# Side-chain substitutions in a minibinder against an enoyl-CoA hydratase/isomerase

A surface that mixes charged and nonpolar side chains poses a double problem: a binder has to shield the greasy groups from water without burying charges that lack a partner. The site studied here, a mostly helical face of an enoyl-CoA hydratase/isomerase from Alphaproteobacteria, was such a surface. All structures and binding outcomes below were computed, and none was measured.

Target sequence: MTGLKIERHAAICLLTIDRTETRNALDAATSHALDVAITAAEDDPEIGALVITGAGDRAFCAGMDLKEAAQIGAGHGLVPGRGFGGVTERKRSKPLIAAVNGTAVAGGFEIMMACDMVFAADHALMGLSEVKRGLFAFAGGIQRLARQVPRATALAMIMTGELLPARRLYELGIVTEVLPGPELLARTLAVTGAMLENSWEAIRNGRELYELASGMDIDTALAVGNAWGKATLSSADSREGVAAYTQKREARFTRD

Starting minibinder, 64 residues: RKLTPREQILKQIDNLQRAKNGEIKADIPAVKALVKDLKENYPDWLEVFKLLVKDKGVERFVEF

Predicted structure:
């Protein structure tokens, strides 16, 4: 029995971590199931994006299942080349959106930080509590905080292990939108669905350019961007988009 | 389906980064085949490949 529920909502693959008795902590089996599910969604031409959430209203993901780690060793939730839960170090073409239904801590925070957009319940608490257990977050949380938030705020989160409310993470730019808990999943699916009415190729290419550019000097990034732009301007979807606009009709983009 | 030049370049860059890190063995024949195809059919993309090879520090695997 795996702790992962997989549902399809039109072109969205919805992944629910369902181990509420452990606050949705990942054991080895659930990490493997998540890795396989994301790979399958990446390969499925009918899926345009993924949404990840936790079951219940208390936790999104509490990180590594420490009871299992004590029995079979730490690191059991890491997938080679793809990181914690098969998420935190995975290169993806398709968007991954988090619906943070409750506490996102440690490895769960690291999964959240690997997502492209983050919607959060207003009661959710978030952070890197690893230092309280003699550890530190090494699977993407620290590395991403260093790029997204001011040094003093990032180091406070890292060194104190204290959790912050979703509203604070929204003010920092980590959380895209804060919502009442009962409205969270429906809103996340609605925004994701509306996004997928756009050209899927254009979304993937824009995201791809963003990820490449974030580590480049500006001149290299601009040169690479010109090449990405030329490819997009010659695409079937760009021709359809322009034609539909000039003809005052809705565009019909390819999903191949 | 057939990969676009952009997709082929990114695939090879990813593979070369993994080879640089010791995770896999570099597929030099595949890289040579890509360079030949870019020279012949997609010279603008060849220049992009050169930029990415330099940016990722994988020059030792690629002969242009």
């Amino acid at each position: 029995m795996t702790g992962l529920k997989i549902e399809r909502h039109a072109a969205i693959c919805l992944l629910t971590i369902d181990r509420t008795e452990t606050r949705n902590a990942l054991d080895a089996a659930t990490s493997h199931a998540l890795d396989v599910a994301i790979t399958a969604a990446e390969d499925d031409p009918e899926i345009g994006a993924l949404v990840i959430t936790g079951a219940g209203d208390r936790a999104f993901c509490a990180g590594m299942d420490l009871k299992e780690a004590a029995q079979i060793g730490a690191g059991h939730g890491l997938v080679p080349g793809r990181g914690f839960g098969g998420v935190t170090e995975r290169k993806r073409s398709k968007p991954l959106i988090a619906a943070v239904n409750g506490t996102a801590v440690a490895g769960g925070f690291e999964i959240m930080m690997a997502c492209d957009m983050v919607f959060a319940a207003d009661h959710a608490l978030m952070g890197l509590s690893e230092v309280k257990r003699g550890l530190f977050a090494f699977a993407g949380g620290i590395q991403r905080l260093a790029r997204q938030v001011p040094r003093a705020t990032a180091l406070a989160m890292i060194m104190t292990g204290e959790l912050l409310p979703a509203r604070r993470l929204y003010e920092l730019g980590i959380v895209t939108e804060v919502l009442p808990g009962p409205e969270l999943l429906a809103r996340t699916l609605a925004v994701t669905g509306a996004m997928l009415e756009n050209s899927w190729e254009a979304i993937r290419n824009g995201r791809e350019l963003y990820e490449l550019a974030s580590g480049m000097d500006i001149d290299t990034a601009l040169a690479v961007g010109n090449a990405w732009g030329k490819a997009t301007l010659s695409s079937a979807d760009s021709r359809e988009g322009v034609a539909a606009y000039t003809q005052k009709r809705e565009a019909r983009f390819t999903r191949d | 389906r057939k990969l676009t030049p952009r997709e082929q370049i990114l695939k090879q860059i990813d593979n070369l980064q993994r080879a640089k890190n010791g995770e896999i063995k570099a597929d030099i024949p595949a890289v040579k085949a890509l360079v030949k195809d870019l020279k012949e059919n997609y010279p603008d993309w060849l220049e992009v490949f050169k930029l990415l090879v330099k940016d990722k520090g994988v020059e030792r695997f690629v002969e242009f």

Each mutant was built from, and compared with, the best design so far, called the baseline. Substitutions always refer to the binder. The first baseline was the starting design, which could not be placed on the target with confidence.

## Mutant 1: R6H + W45F + L52Y

Introduced into the baseline, R6H + W45F + L52Y impaired predicted binding. Helix 1 lost a firm positive charge, while helix 3 received a smaller aromatic at position 45 and a new one at 52. Neither design had a reliable pose, so contacts could not explain the loss.

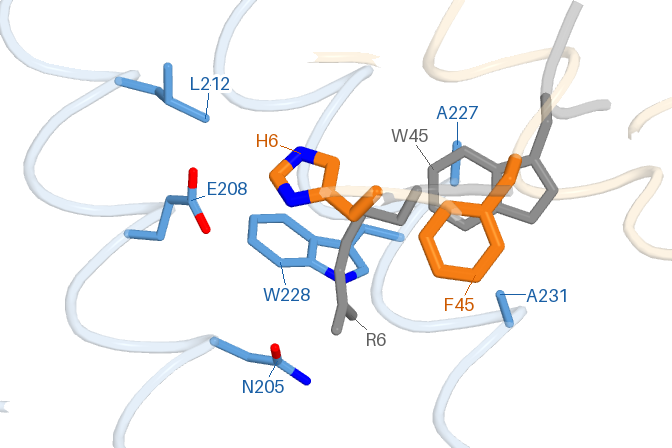
R6H and W45F near target Glu208, Trp228 and Ala231, with old side chains gray, new ones orange and target residues blue. Here and below, any dashes link polar atoms that lie close in one sampled model; the description keeps to bonds found in a majority of the models.

## Mutant 2: R6M + L10F + D44M

With R6M + L10F + D44M, the binder was predicted to bind less tightly. Two charges gave way to methionine, and a leucine to an aromatic ring. The extra nonpolar surface left the placement as uncertain as before.

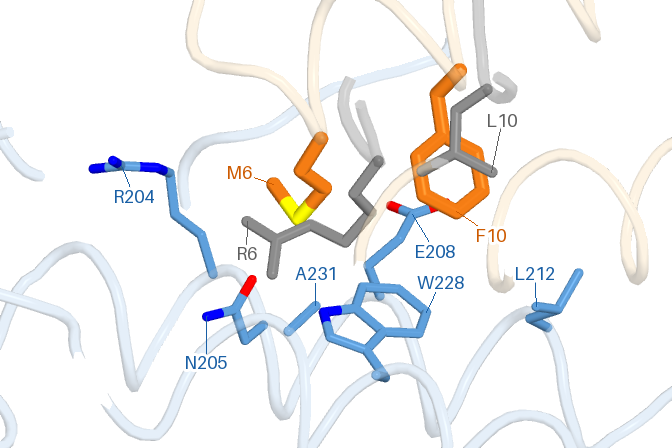
R6M and L10F beside target Arg204, Glu208, Leu212 and Trp228.

## Mutant 3: R6E + D14E + L52I

The computed effect of R6E + D14E + L52I was about neutral, and the baseline stayed. The mutant reversed one charge, lengthened an acid and moved a side-chain branch, still without settling on a binding mode.

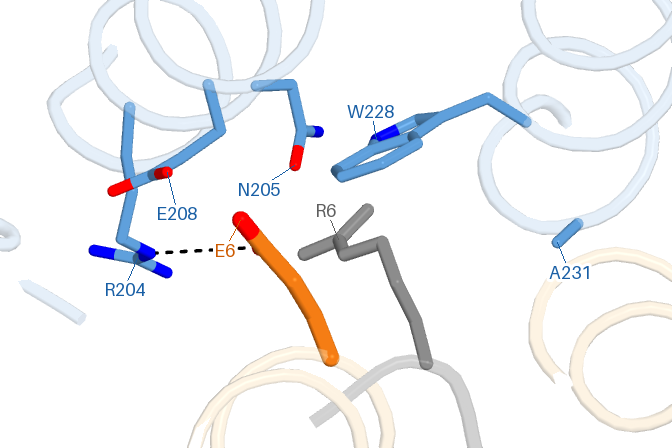
R6E near target Arg204, Asn205, Glu208 and Trp228.

## Mutant 4: L10V + L52F

With L10V + L52F, predicted affinity fell. Both positions stayed nonpolar, with less bulk on helix 1 and more on helix 3. There was no dependable pose to show which change mattered.

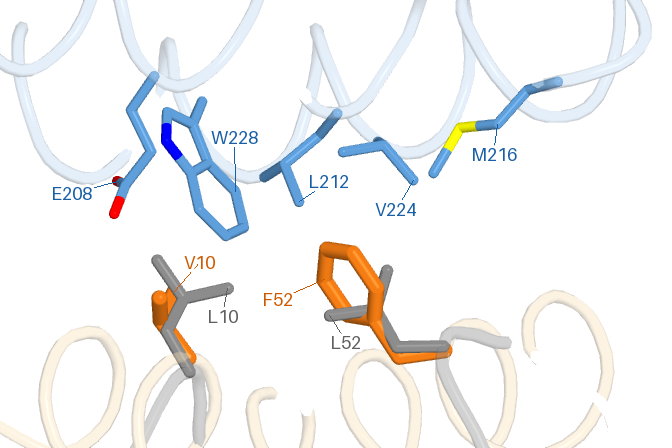
L10V and L52F with target Leu212, Met216, Val224 and Trp228.

## Mutant 5: R6N + V48M + D55I

Swapped into the baseline, R6N + V48M + D55I weakened modelled binding. Two charges were removed and helix 3 became greasier, but the pose remained doubtful and the cause unresolved.

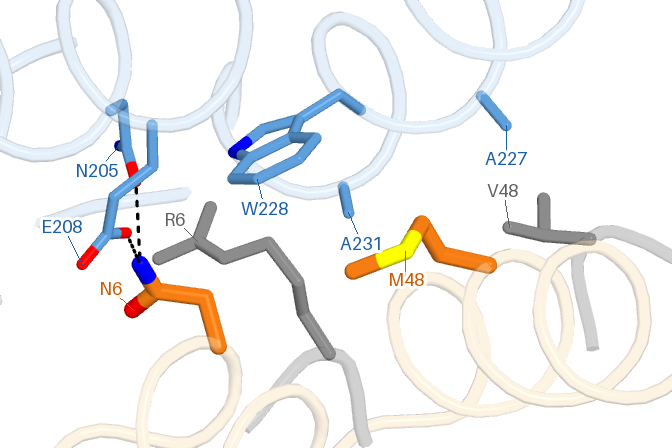
R6N and V48M near target Asn205, Glu208, Ala227 and Trp228.

## Mutant 6: L10I + D55A

With L10I + D55A, the binder was predicted to hold the target more tightly, and this mutant became the baseline. A credible pose now emerged. Binder Ile10, on helix 1, grazed target Glu208, Leu212 and Trp228, while binder Ala55, on helix 3, rested against target Met216.

Aspartate is costly to strip of water, so alanine plausibly made a better neighbour for methionine. However, neither substitution was tested alone, and replacing that aspartate with isoleucine had not sufficed in mutant 5.

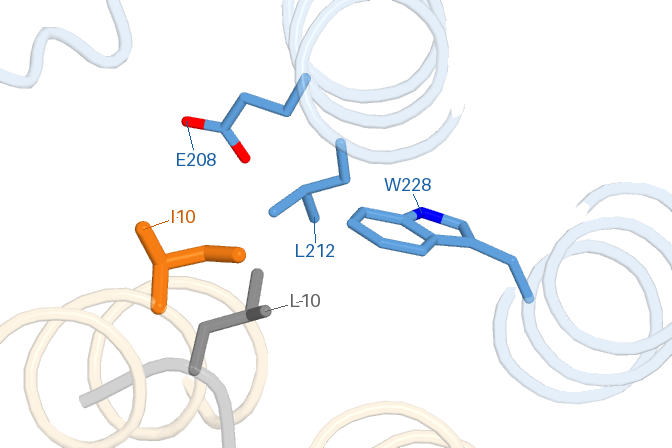
L10I beside target Glu208, Leu212 and Trp228.

## Mutant 7: R6K + K56F

The predicted effect of R6K + K56F was a large improvement, and both were carried forward. Binder Lys56 had only brushed target Leu212 and Met216, whereas Phe56 packed against both.

Binder Lys6 kept the arginine's salt bridge to target Glu208, hydrogen bond to Asn205 and contact with Trp228. Its packing shifted from target Arg204 to Glu208, though the like charge of Arg204 remained close. Covering two nonpolar side chains with a ring seemed the likelier source of the gain, but the two substitutions were never separated.

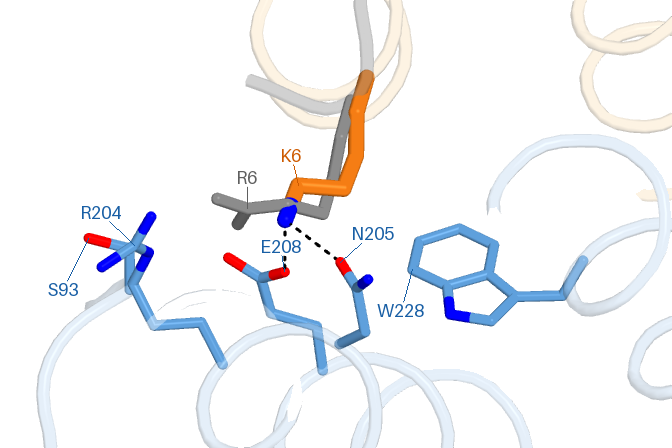
R6K among target Arg204, Asn205, Glu208 and Trp228.

## Mutant 8: Q17R + E47V + F64Y

With Q17R + E47V + F64Y, computed affinity stayed about where it was, and the baseline was retained. Binder positions 17 and 64 had no lasting target contact before or after. Binder Val47 reached target Ala227, which the glutamate had not, but the touch was apparently too light to matter.

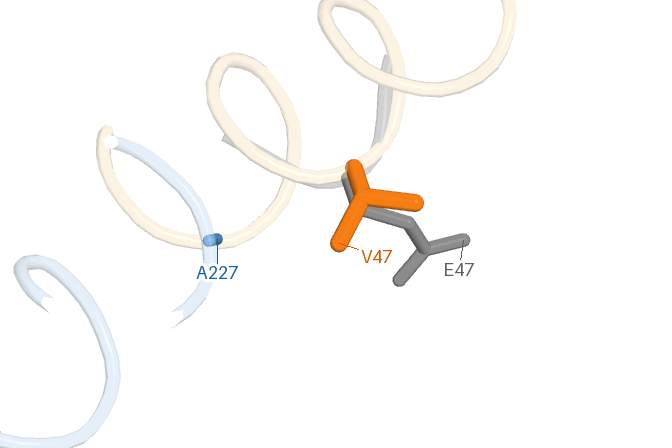
E47V next to target Ala227.

## Mutant 9: V48Y + A55Y

Placed in the baseline, V48Y + A55Y severely impaired predicted binding. Binder Val48 had sat against target Ala227 and Trp228, and binder Ala55 against target Met216. With the two tyrosines, the binder could no longer be placed reliably. One or both rings were probably too large for the space between helix 3 and the target.

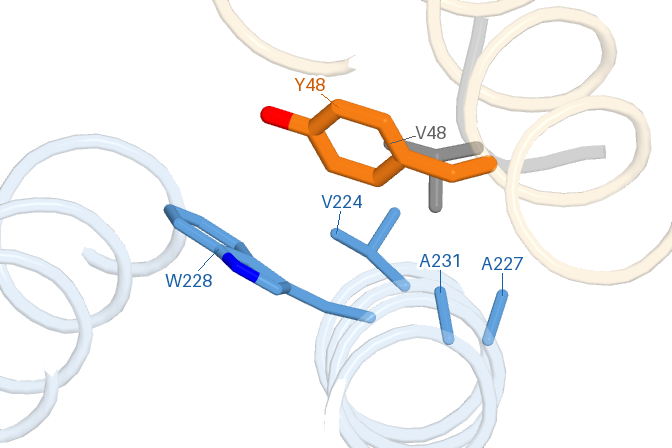
V48Y with target Val224, Ala227, Trp228 and Ala231.

## Mutant 10: D14F + D44E

With D14F + D44E, the binder was expected to bind far less tightly. Both positions kept their partners: binder residue 14 lay against target Lys91, and binder residue 44 against target Lys230 and Ala231. Elsewhere, binder Arg18 lost its packing on target Gly81 and its hydrogen bond to that residue's backbone. Helix 1 may have shifted, though the local contacts did not explain so large a loss.

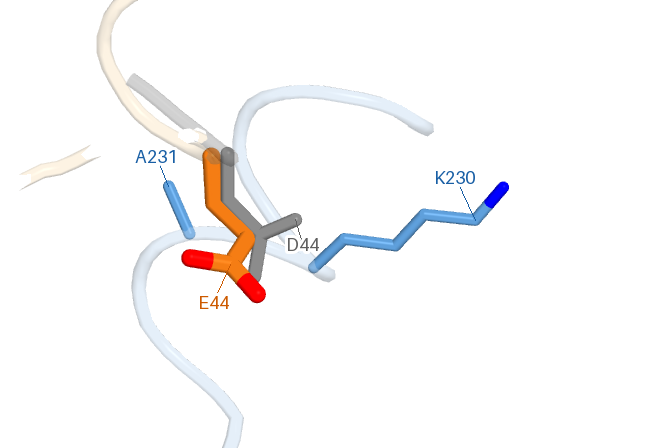
D44E beside target Lys230 and Ala231.

## Mutant 11: I9V + I10L + E23Q

The modelled effect of I9V + I10L + E23Q was an improvement, making this the new baseline. In the preceding baseline, binder Ile10 had packed only against target Glu208. The restored leucine also engaged target Leu212 and Trp228, and binder Leu52 gained contact with that same Leu212.

Leucine branches farther from the backbone than isoleucine, which may have helped it fill this space. Binder positions 9 and 23 made no persistent target contact in either form, although indirect contributions remained possible.

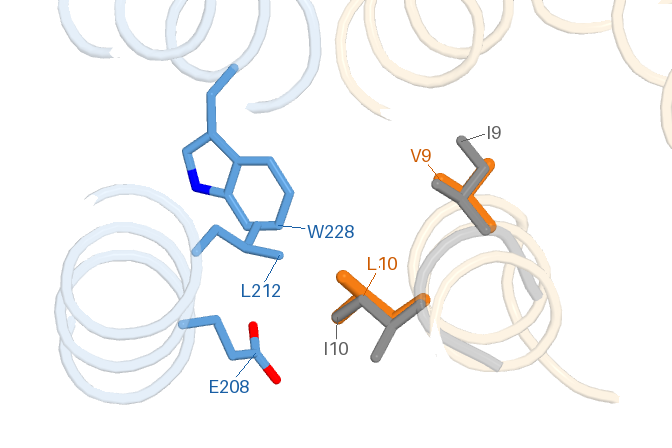
I10L and I9V with target Glu208, Leu212 and Trp228.

## Mutant 12: T4N + Q17R + K25E

With T4N + Q17R + K25E, predicted affinity was essentially unchanged, and none was kept. Binder loop positions 4 and 25 stayed off the interface. Binder Arg17, replacing an unengaged glutamine, brought a like charge near target Lys91. Binder Arg1 gained a salt bridge to target Asp43, with no evident net benefit.

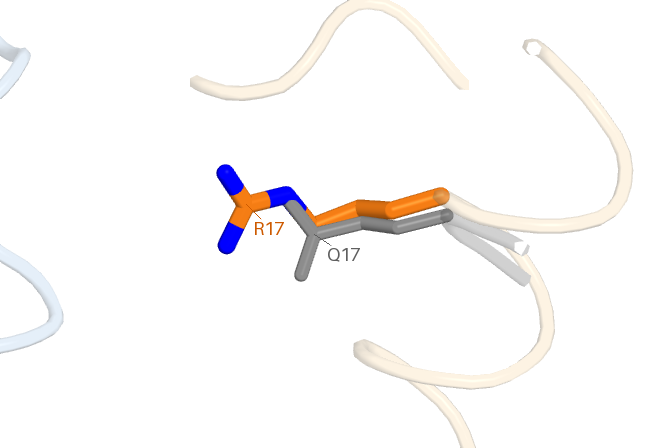
Q17R, with no target residue near enough to be drawn.

## Mutant 13: L10F + L52Q + A55E

Built into the baseline, L10F + L52Q + A55E sharply reduced computed binding. No trustworthy pose survived. Binder Leu52 had covered target Leu212 and Val224, and binder Ala55 had met target Met216, so an amide and an acid were probably poor matches for those nonpolar partners. The ring at binder position 10 may also have disturbed the leucine's fit against target Glu208, Leu212 and Trp228.

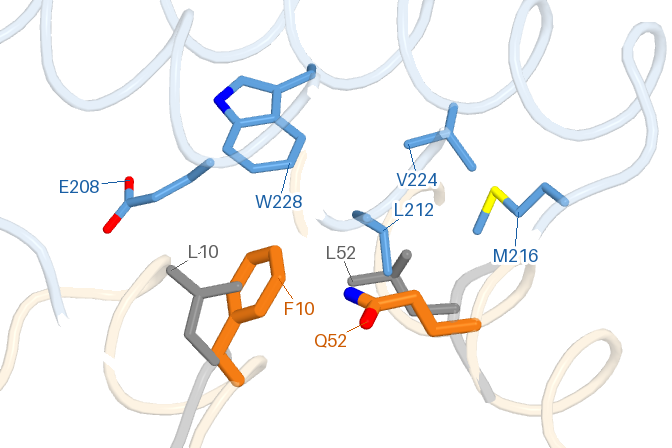
L10F and L52Q near target Leu212, Met216, Val224 and Trp228.

## Mutant 14: L10F + L51I

With L10F + L51I, the binder was modelled as binding much less tightly. Binder Phe10 kept target Leu212 and Trp228 but lost Glu208, while binder Ile51 kept target Val224 and added Ala223. Farther away, binder Arg18 let go of target Gly81, and binder Ala55 of target Met216.

Losses on both helices suggested that the binder had been pushed out of position. Every mutant containing L10F fared worse, which cast suspicion on the ring, although it was never tested alone.

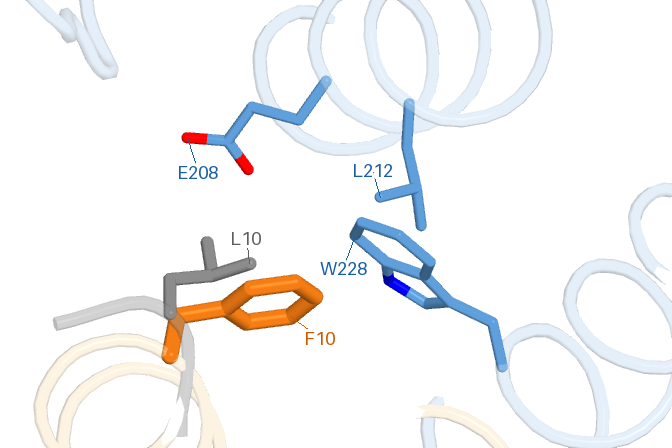
L10F beside target Glu208, Leu212 and Trp228.

## Mutant 15: T4N + Q17R

The predicted effect of T4N + Q17R was about neutral, so the baseline stood. Binder position 4 remained unengaged, and binder Arg17, unlike the glutamine, again approached the positive charge of target Lys91. The similar result for mutant 12 implied that K25E had mattered little.

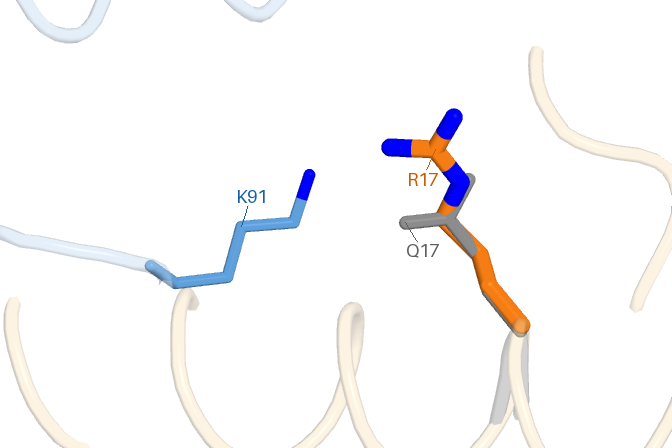
Q17R near target Lys91.

## The final design

Mutant 11 was the best design overall, with far better predicted binding than the start and a confidently modelled interface. It carried R6K + I9V + E23Q + D55A + K56F, position 10 having returned to leucine.

Final sequence: RKLTPKEQVLKQIDNLQRAKNGQIKADIPAVKALVKDLKENYPDWLEVFKLLVKAFGVERFVEF

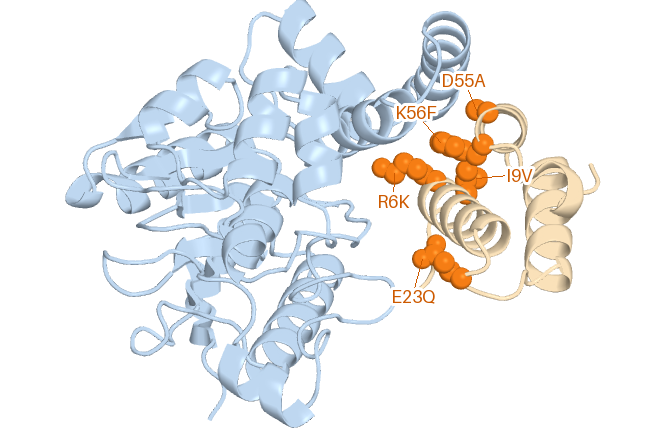
The final complex, with the target pale blue, the binder pale orange and side chains that differ from the start as orange spheres.

## What this target wants from a binder

The predictions favored a closely fitted, largely nonpolar face on helix 3. Binder Trp45 and Val48 lay against target Trp228, binder Leu51 and Leu52 against target Val224, and binder Leu52 also against target Leu212. A small Ala55 and an aromatic Phe56 on the binder covered target Met216. At the other end of that helix, binder Asp44 rested on target Lys230 and Ala231.

On helix 1, the favored design had a lysine at position 6 pairing with target Glu208 and Asn205, a leucine at 10 reaching target Glu208, Leu212 and Trp228, and an arginine at 18 bonding to the backbone of target Gly81.

Although substitutions always came in groups, the predictions argued against phenylalanine at binder position 10, bulky replacements at 48 and 55, aromatic or polar residues at 52, an acid at 55, and the pair D14F + D44E. Changes at peripheral positions 4, 17, 25, 47 and 64 made little predicted difference.